User: The target is an Fe-S metabolism associated domain-containing protein, possibly just one domain of it, and the binder is a nanobody.

Target sequence: MGDDNLPDTLPETLAEIREDFLELPESERLQLLLEFSNELPAVPEKYDGHPELAERVAECQSPVYIILDIDDDGRVAMHATAPREAPTTRGFASILVQGITGLTPEEMLAIPDDFPQSIGLTRAVSPLRIAGMTGMLIRAKRQVRARLAA

Starting design: EVQLVESGGGLVQPGGSLRLSCAASGFTFSVYYMSWVRQAPGKGLEWIGRIGLGGKAKYNPSLKSLVTISRDNSKNTLYLQMNSLRAEDTATYYCARPKTPGSPRSEGGIDELGYWGQGTTVTVSS

The two are predicted to dock like this:
């Protein structure tokens, strides 16, 4: 618990995403989330045929899978799949994929576990969906810790 | 269909001011950052700046004292106010939208811009 504002404790990309949501009227925040859903990057083909690398996020009712890797530059790469039929959950996955990919492991592990509660969507989406995003983040951190220990 | 239409260009004397407009349609304007870019005759593209969802703008440091970017989400319109114009500010000015919503995920600038207007020409006579 620091004396600094939350934007000072977040990696820049996540802080900017959070600011974007908070600067919108509440009625437009869901639209931004749905646009994130549309831009969820495809999982690279190199993971085809490696289903053991994808972790099911049990906290999500929809079938959401994540893959965490550390690239040659020592930076985190996060990938996710989520069904188009679950656009809010897919949007959350997209936020994490885009905000986490490119961070150092230290920056990624420093992301507060309650970041999903801080982006201003708690009135627009159910607590269950927010908990799903939290599950994605916590599981992503566990995968990064495992990679560092190997 | 995403459309961006710039207007307000023309001839202006050195030291003068001009406001350019960009009318946006075919997308949810309020959830996209918007950018201005210019191209002087015979030169490459020069990023002027961008404006975020809440109206906070970032500028090319070399142009910061010359320009102000603003937006009116109720009119789906982006603006560029230019002051103290010089002959070297003669250019075609483009309004552009990123490929993705919200703040850029990379250093960005011009490479992130996926949709462009046709441009409006500003001539500053010396």
């Amino acid at each position: 618990m620091g004396d600094d504002n939350l934007p000072d404790t977040l990696p820049e990309t996540l802080a900017e995403i959070r600011e974007d949501f908070l600067e919108l009227p509440e009625s437009e925040r869901l639209q931004l989330l749905l646009e994130f859903s549309n831009e969820l990057p495809a999982v690279p083909e190199k993971y085809d045929g490696h289903p053991e690398l994808a972790e099911r996020v049990a906290e999500c009712q929809s079938p959401v899978y994540i893959i965490l890797d550390i690239d040659d530059d020592g930076r985190v790469a996060m990938h996710a799949t989520a069904p188009r039929e679950a656009p809010t959950t897919r949007g959350f996955a997209s936020i994490l994929v885009q905000g986490i990919t490119g961070l150092t492991p230290e920056e990624m592990l420093a992301i507060p576990d309650d970041f999903p509660q801080s982006i201003g969507l708690t009135r627009a989406v159910s607590p269950l969906r927010i908990a799903g995003m939290t599950g994605m983040l916590i599981r992503a951190k566990r995968q990064v810790r495992a990679r560092l220990a190997a | 269909e995403v459309q961006l239409v710039e207007s307000g260009g023309g001839l202006v004397q050195p030291g003068g001011s001009l406001r350019l407009s960009c009318a946006a349609s075919g997308f949810t304007f309020s959830v996209y950052y918007m950018s201005w870019v210019r191209q002087a005759p015979g030169k490459g593209l020069e990023w002027i700046g961008r404006i975020g969802l809440g109206g906070k703008a970032k500028y090319n440091p070399s142009l910061k004292s010359l320009v102000t970017i603003s937006r009116d989400n109720s009119k789906n319109t982006l603006y560029l106010q230019m002051n103290s114009l010089r002959a070297e500010d003669t250019a075609t000015y483009y309004c552009a939208r990123p490929k993705t919503p919200g703040s850029p995920r990379s250093e960005g600038g011009i490479d992130e811009l996926g949709y462009w207007g046709q441009g409006t020409t500003v001539t500053v006579s010396s």

How does this design sit on the target?

Advisor: It lies against a mostly helical, acidic surface. Every structure and outcome here is a computed prediction, not a measurement. Numbering runs sequentially along each chain.

In the binder's CDR1, Thr28 and Val31 rest on target Gln31 and Leu32, while Ser30, Tyr32 and Tyr33 hydrogen-bond to target Glu28, Glu35 and Asp20, respectively. In CDR2, Leu53 lies against target Asp20 and Leu24, and the Gly54 backbone bonds to target Glu23. In CDR3, Thr100, Pro101, Ser103 and Arg105 together reach target Glu16, Asp20, Leu32, Glu35, Glu39 and Gln98.

User: What is the expected outcome of Leu53Glu in the binder?

Advisor: Probably much weaker binding. Leucine fits against target Asp20 and Leu24, whereas the mutant cannot be placed reliably. A carboxylate is likely unwelcome between an acid and a hydrophobic side chain.

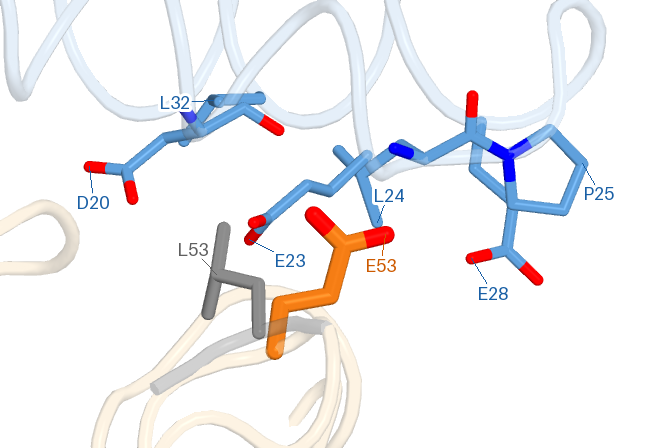
Leu53Glu overlaid on the earlier pose near target Asp20 and Leu24, with the old side chain gray, the new one orange and target residues blue. In every panel, a dashed line is a polar contact in that particular model; the discussion ignores those that don't recur across predictions.

User: Does Arg105Ile cost us any binding?

Advisor: Yes, a large loss is predicted. Arginine forms a salt bridge with target Glu39 and a hydrogen bond with Gln98. Isoleucine's side chain can make neither, which may be why no dependable pose emerges.

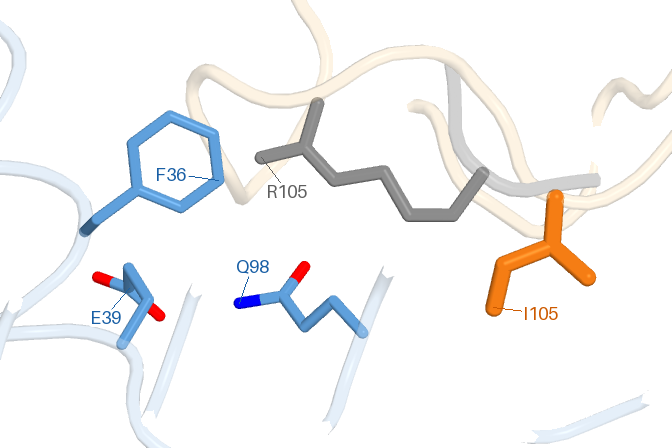
Arg105Ile with target Phe36, Glu39 and Gln98.

User: After Leu53Arg, does the nanobody bind more or less avidly?

Advisor: Far less avidly, the prediction suggests. Leucine's fit against target Asp20 and Leu24 gives way to an uncertain placement. Since both charges fare badly, this position seems to need nonpolar packing despite the nearby acids.

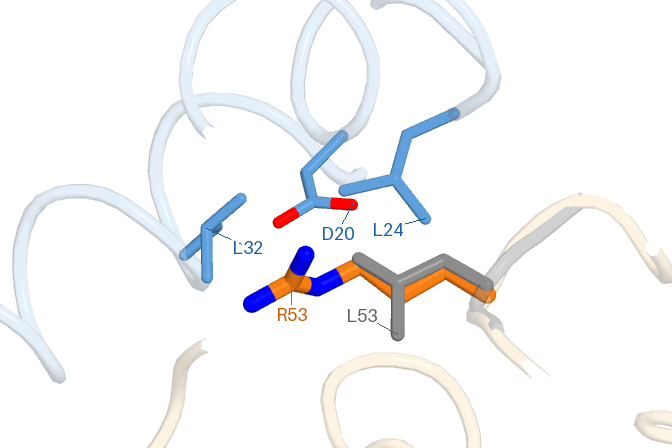
Leu53Arg overlaid on the earlier pose, with target Asp20, Leu24 and Leu32.

User: Is Tyr32Phe expected to keep, gain or lose binding?

Advisor: It is likely to keep it. Removing the hydroxyl ends the hydrogen bond to target Glu35, but the ring rests against that residue, perhaps compensating. The substitution is not carried forward.

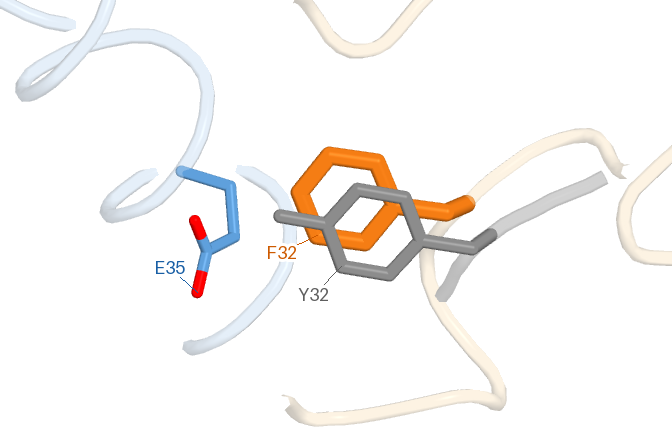
Tyr32Phe beside target Glu35.

User: Does Thr100Glu make this a better or a worse binder?

Advisor: A worse one, by prediction. Threonine sits against target Glu39, so glutamate would plausibly bring two negative charges together, though the mutant's pose is too uncertain to confirm that.

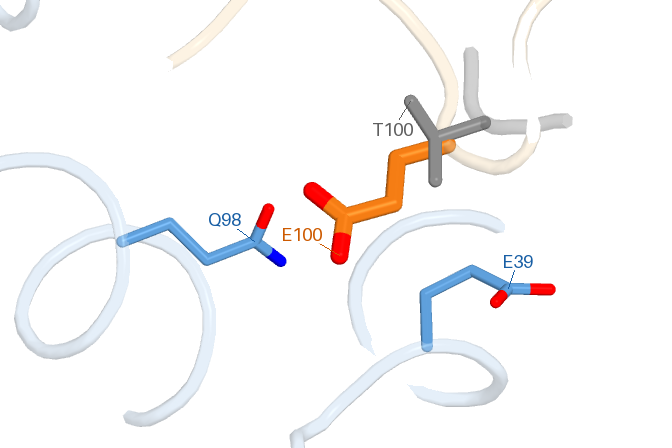
Thr100Glu with target Glu39 and Gln98.

User: Would Pro104Gln bind less well than the current lead, still the starting design?

Advisor: No, it is predicted to bind better, and it becomes the current lead. Proline only grazes target Glu16, and glutamine only grazes Asp20 and Leu32, but the pose moves. Binder Thr100 and the Gly102 backbone gain hydrogen bonds to target Gln98, and Pro101 meets target Phe36. Binder Gly54 and Ser103 lose their hydrogen bonds. The benefit looks indirect: removing proline's ring may let CDR3 settle differently.

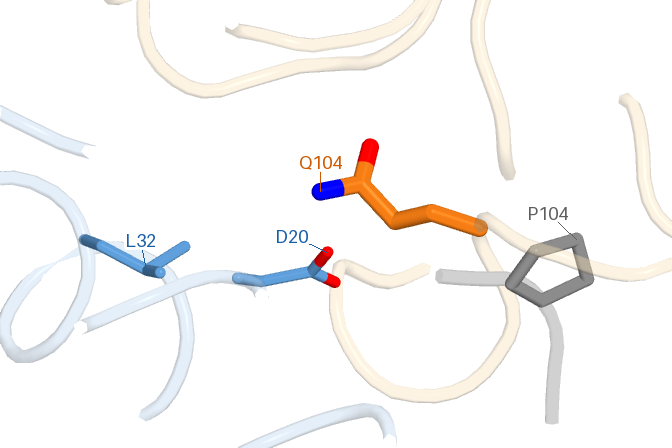
Pro104Gln with target Asp20 and Leu32.

User: What should we expect from adding Gly102Ala?

Advisor: Probably improved binding, so this mutant takes over as the current lead. Glycine's backbone bond to target Gln98 gives way to alanine packing against Phe36 and Gln98. Placing a methyl group on the aromatic ring seems to outweigh the loss of binder Thr100's contact with target Glu39 and of a salt bridge from binder Arg105 to target Glu19.

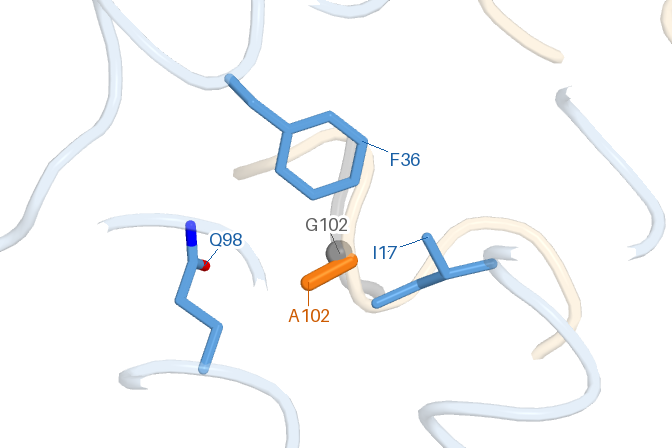
Gly102Ala with target Ile17, Phe36 and Gln98.

User: Is there any binding cost to Val31Ile?

Advisor: Yes, a heavy one is predicted. Valine touches target Leu24, Gln31, Leu32 and Glu35; isoleucine keeps all but Glu35, and the nanobody shifts. Despite some new contacts, binder Thr28 loses a hydrogen bond to target Glu35, Tyr32 loses its packing there, and Thr100 loses its bond to target Gln98. The site may be too snug for another carbon.

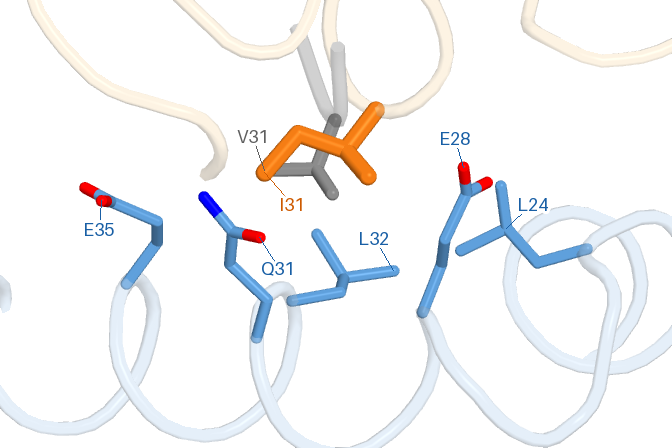
Val31Ile with target Leu24, Gln31, Leu32 and Glu35.

User: With Pro101Tyr, is binding more or less avid?

Advisor: Less avid, as modelled. Proline lies against target Glu35, Phe36 and Glu39. Tyrosine contacts Leu32 and Phe36 and hydrogen-bonds to Asp20, while its backbone and that of binder Ala102 bond to target Glu39. However, binder Thr28 loses its bond to target Glu35, and target Gln98 loses its bond with Thr100 and its packing with Ala102. Accommodating the large ring may cost more than it returns.

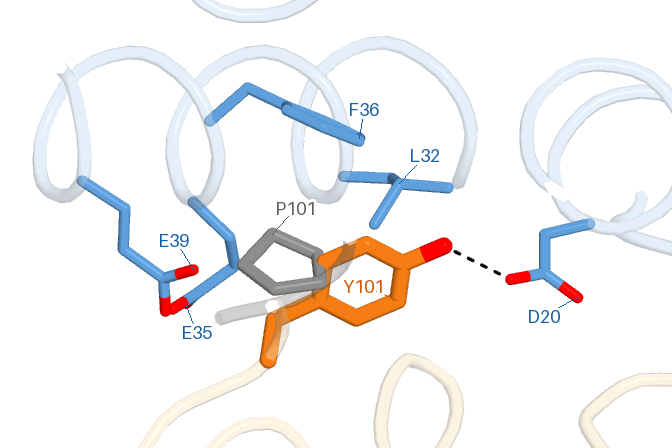
Pro101Tyr with target Asp20, Leu32, Phe36 and Glu39.

User: On the current lead, should Tyr32Phe keep, gain or lose binding?

Advisor: It is likely to lose binding. The ring stays against target Glu35, but the hydrogen bond goes, as does binder Pro101's contact with target Glu39. Here tyrosine already supplies the packing, so phenylalanine seems to offer nothing in exchange.

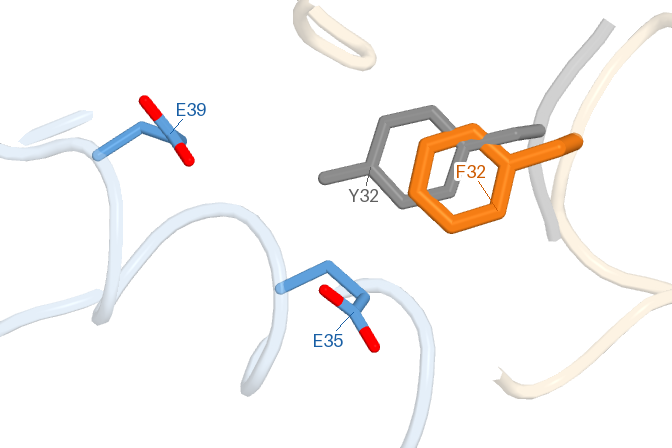
Tyr32Phe with target Glu35 and Glu39.

User: Does Pro101Val give a better or a worse binder?

Advisor: A better one is predicted, and it becomes the current lead. Valine keeps proline's contacts with target Glu35 and Phe36 and adds Leu32. Its backbone, which unlike proline's has an amide hydrogen, bonds to target Glu39, as does that of binder Ala102. Binder Ser30 regains its bond to target Glu28, while Thr28 and Thr100 lose their hydrogen bonds. Tyrosine shows these same bonding changes, so valine's advantage probably lies in its compact shape.

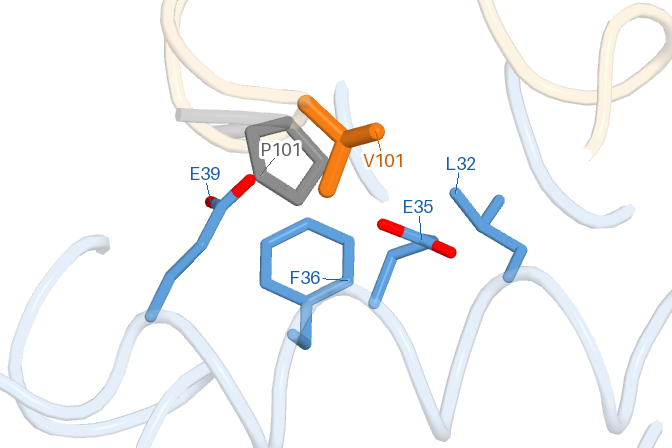
Pro101Val with target Leu32, Glu35, Phe36 and Glu39.

User: Would Tyr32Glu bind less well than this lead?

Advisor: Yes, far less well, by prediction. A ring that touches and hydrogen-bonds to target Glu35 becomes a negative charge beside it. The likely repulsion seems to unsettle CDR3 too: Val101 loses target Leu32, and Ala102 loses target Phe36 and its bond to Glu39.

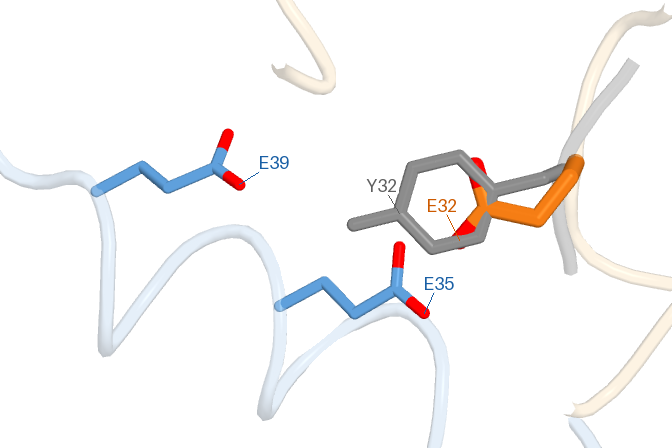
Tyr32Glu with target Glu35 and Glu39.

User: What is the expected effect of Leu53His?

Advisor: Probably diminished binding. Histidine touches target Asp20 and Leu24 as leucine does, but binder Tyr33 loses its hold on Asp20, which bonds to binder Gln104 instead. The polar ring may disturb the arrangement that leucine supports.

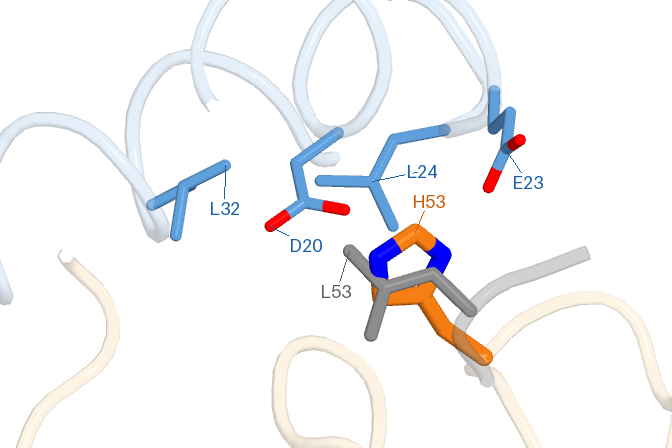
Leu53His with target Asp20, Glu23, Leu24 and Leu32.

User: Does Tyr32Phe cost anything now that the binder carries Val101?

Advisor: No, predicted binding holds, and the current lead stays. The hydrogen bond to target Glu35 disappears while the packing remains. The hydroxyl's value apparently depends on the surrounding design.

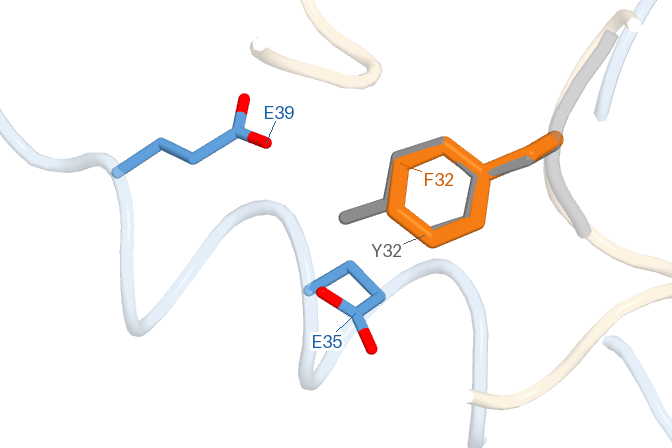
Tyr32Phe near target Glu35 and Glu39.

User: After Ser30Arg, does it bind more or less avidly?

Advisor: Apparently neither; computed binding is about the same, so serine stays. Arginine replaces the hydrogen bond to target Glu28 with a salt bridge and rests against Leu24 and Glu28. The cost of ordering a long, flexible side chain may cancel that gain.

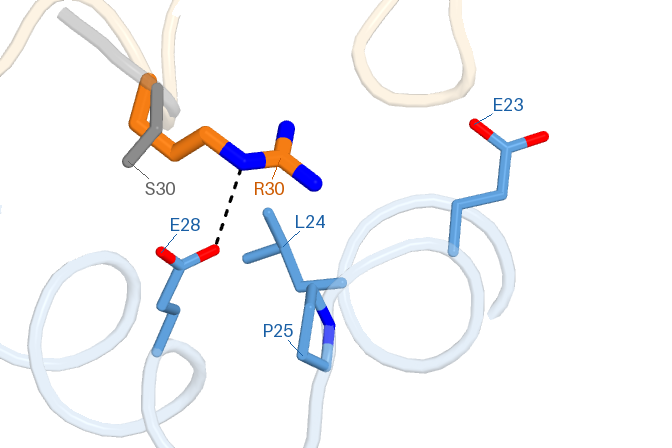
Ser30Arg with target Leu24 and Glu28.

User: Is the Ser30Thr mutant expected to keep, gain or lose binding?

Advisor: It is likely to keep it. Threonine also carries a hydroxyl and preserves the hydrogen bond to target Glu28. The current lead is unchanged.

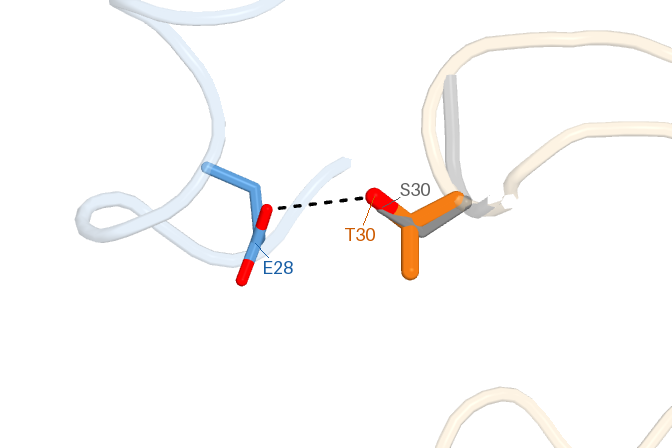
Ser30Thr beside target Glu28.

User: Does Gly54Ala make the binder better or worse?

Advisor: Neither; it is predicted to stay comparable and is not adopted. Glycine only brushes target Glu23, whereas alanine rests against it, but a methyl group on a charged side chain probably adds little.

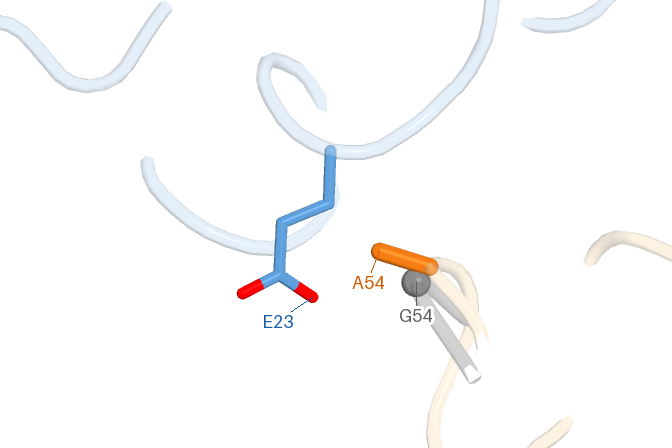
Gly54Ala beside target Glu23.

User: Which design comes out best overall?

Advisor: The one carrying Pro101Val, Gly102Ala and Pro104Gln, which has a confidently modelled interface and is predicted to bind far better than the start.

Final design: EVQLVESGGGLVQPGGSLRLSCAASGFTFSVYYMSWVRQAPGKGLEWIGRIGLGGKAKYNPSLKSLVTISRDNSKNTLYLQMNSLRAEDTATYYCARPKTVASQRSEGGIDELGYWGQGTTVTVSS

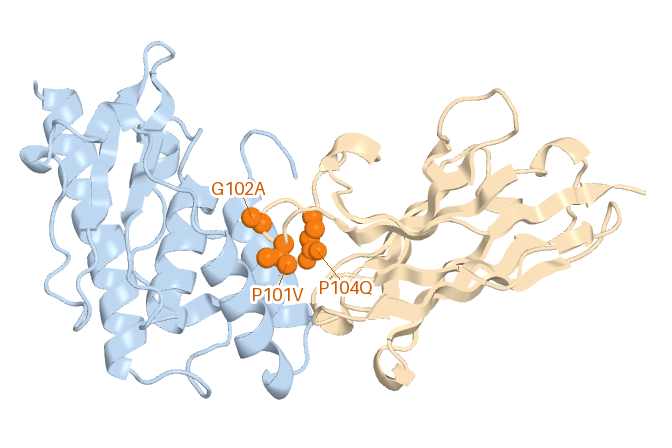
The final complex, with the target pale blue, the binder pale orange and the side chains that differ from the start as orange spheres.

User: What does this target want from a binder?

Advisor: The predictions favor compact nonpolar side chains on the hydrophobic patches among its acids. Binder Val101 and Ala102 together cover target Leu32 and Phe36 while their backbones bond to Glu39, and glutamine is preferred to proline at binder position 104. Binder Val31 and Leu53 flank target Leu24.

Around that core, the predictions favor partners for the acids: binder Tyr33 at target Asp20, an aromatic ring at position 32, most reliably tyrosine, against target Glu35, and Arg105, which in the final design pairs with target Asp20 and bonds to the backbone of Glu16. Binder positions 30 and 54 tolerate the substitutions tried.

They disfavor glutamate at binder positions 32, 53 and 100, arginine or histidine at 53, isoleucine in place of Arg105, and extra bulk such as isoleucine at 31 or tyrosine at 101.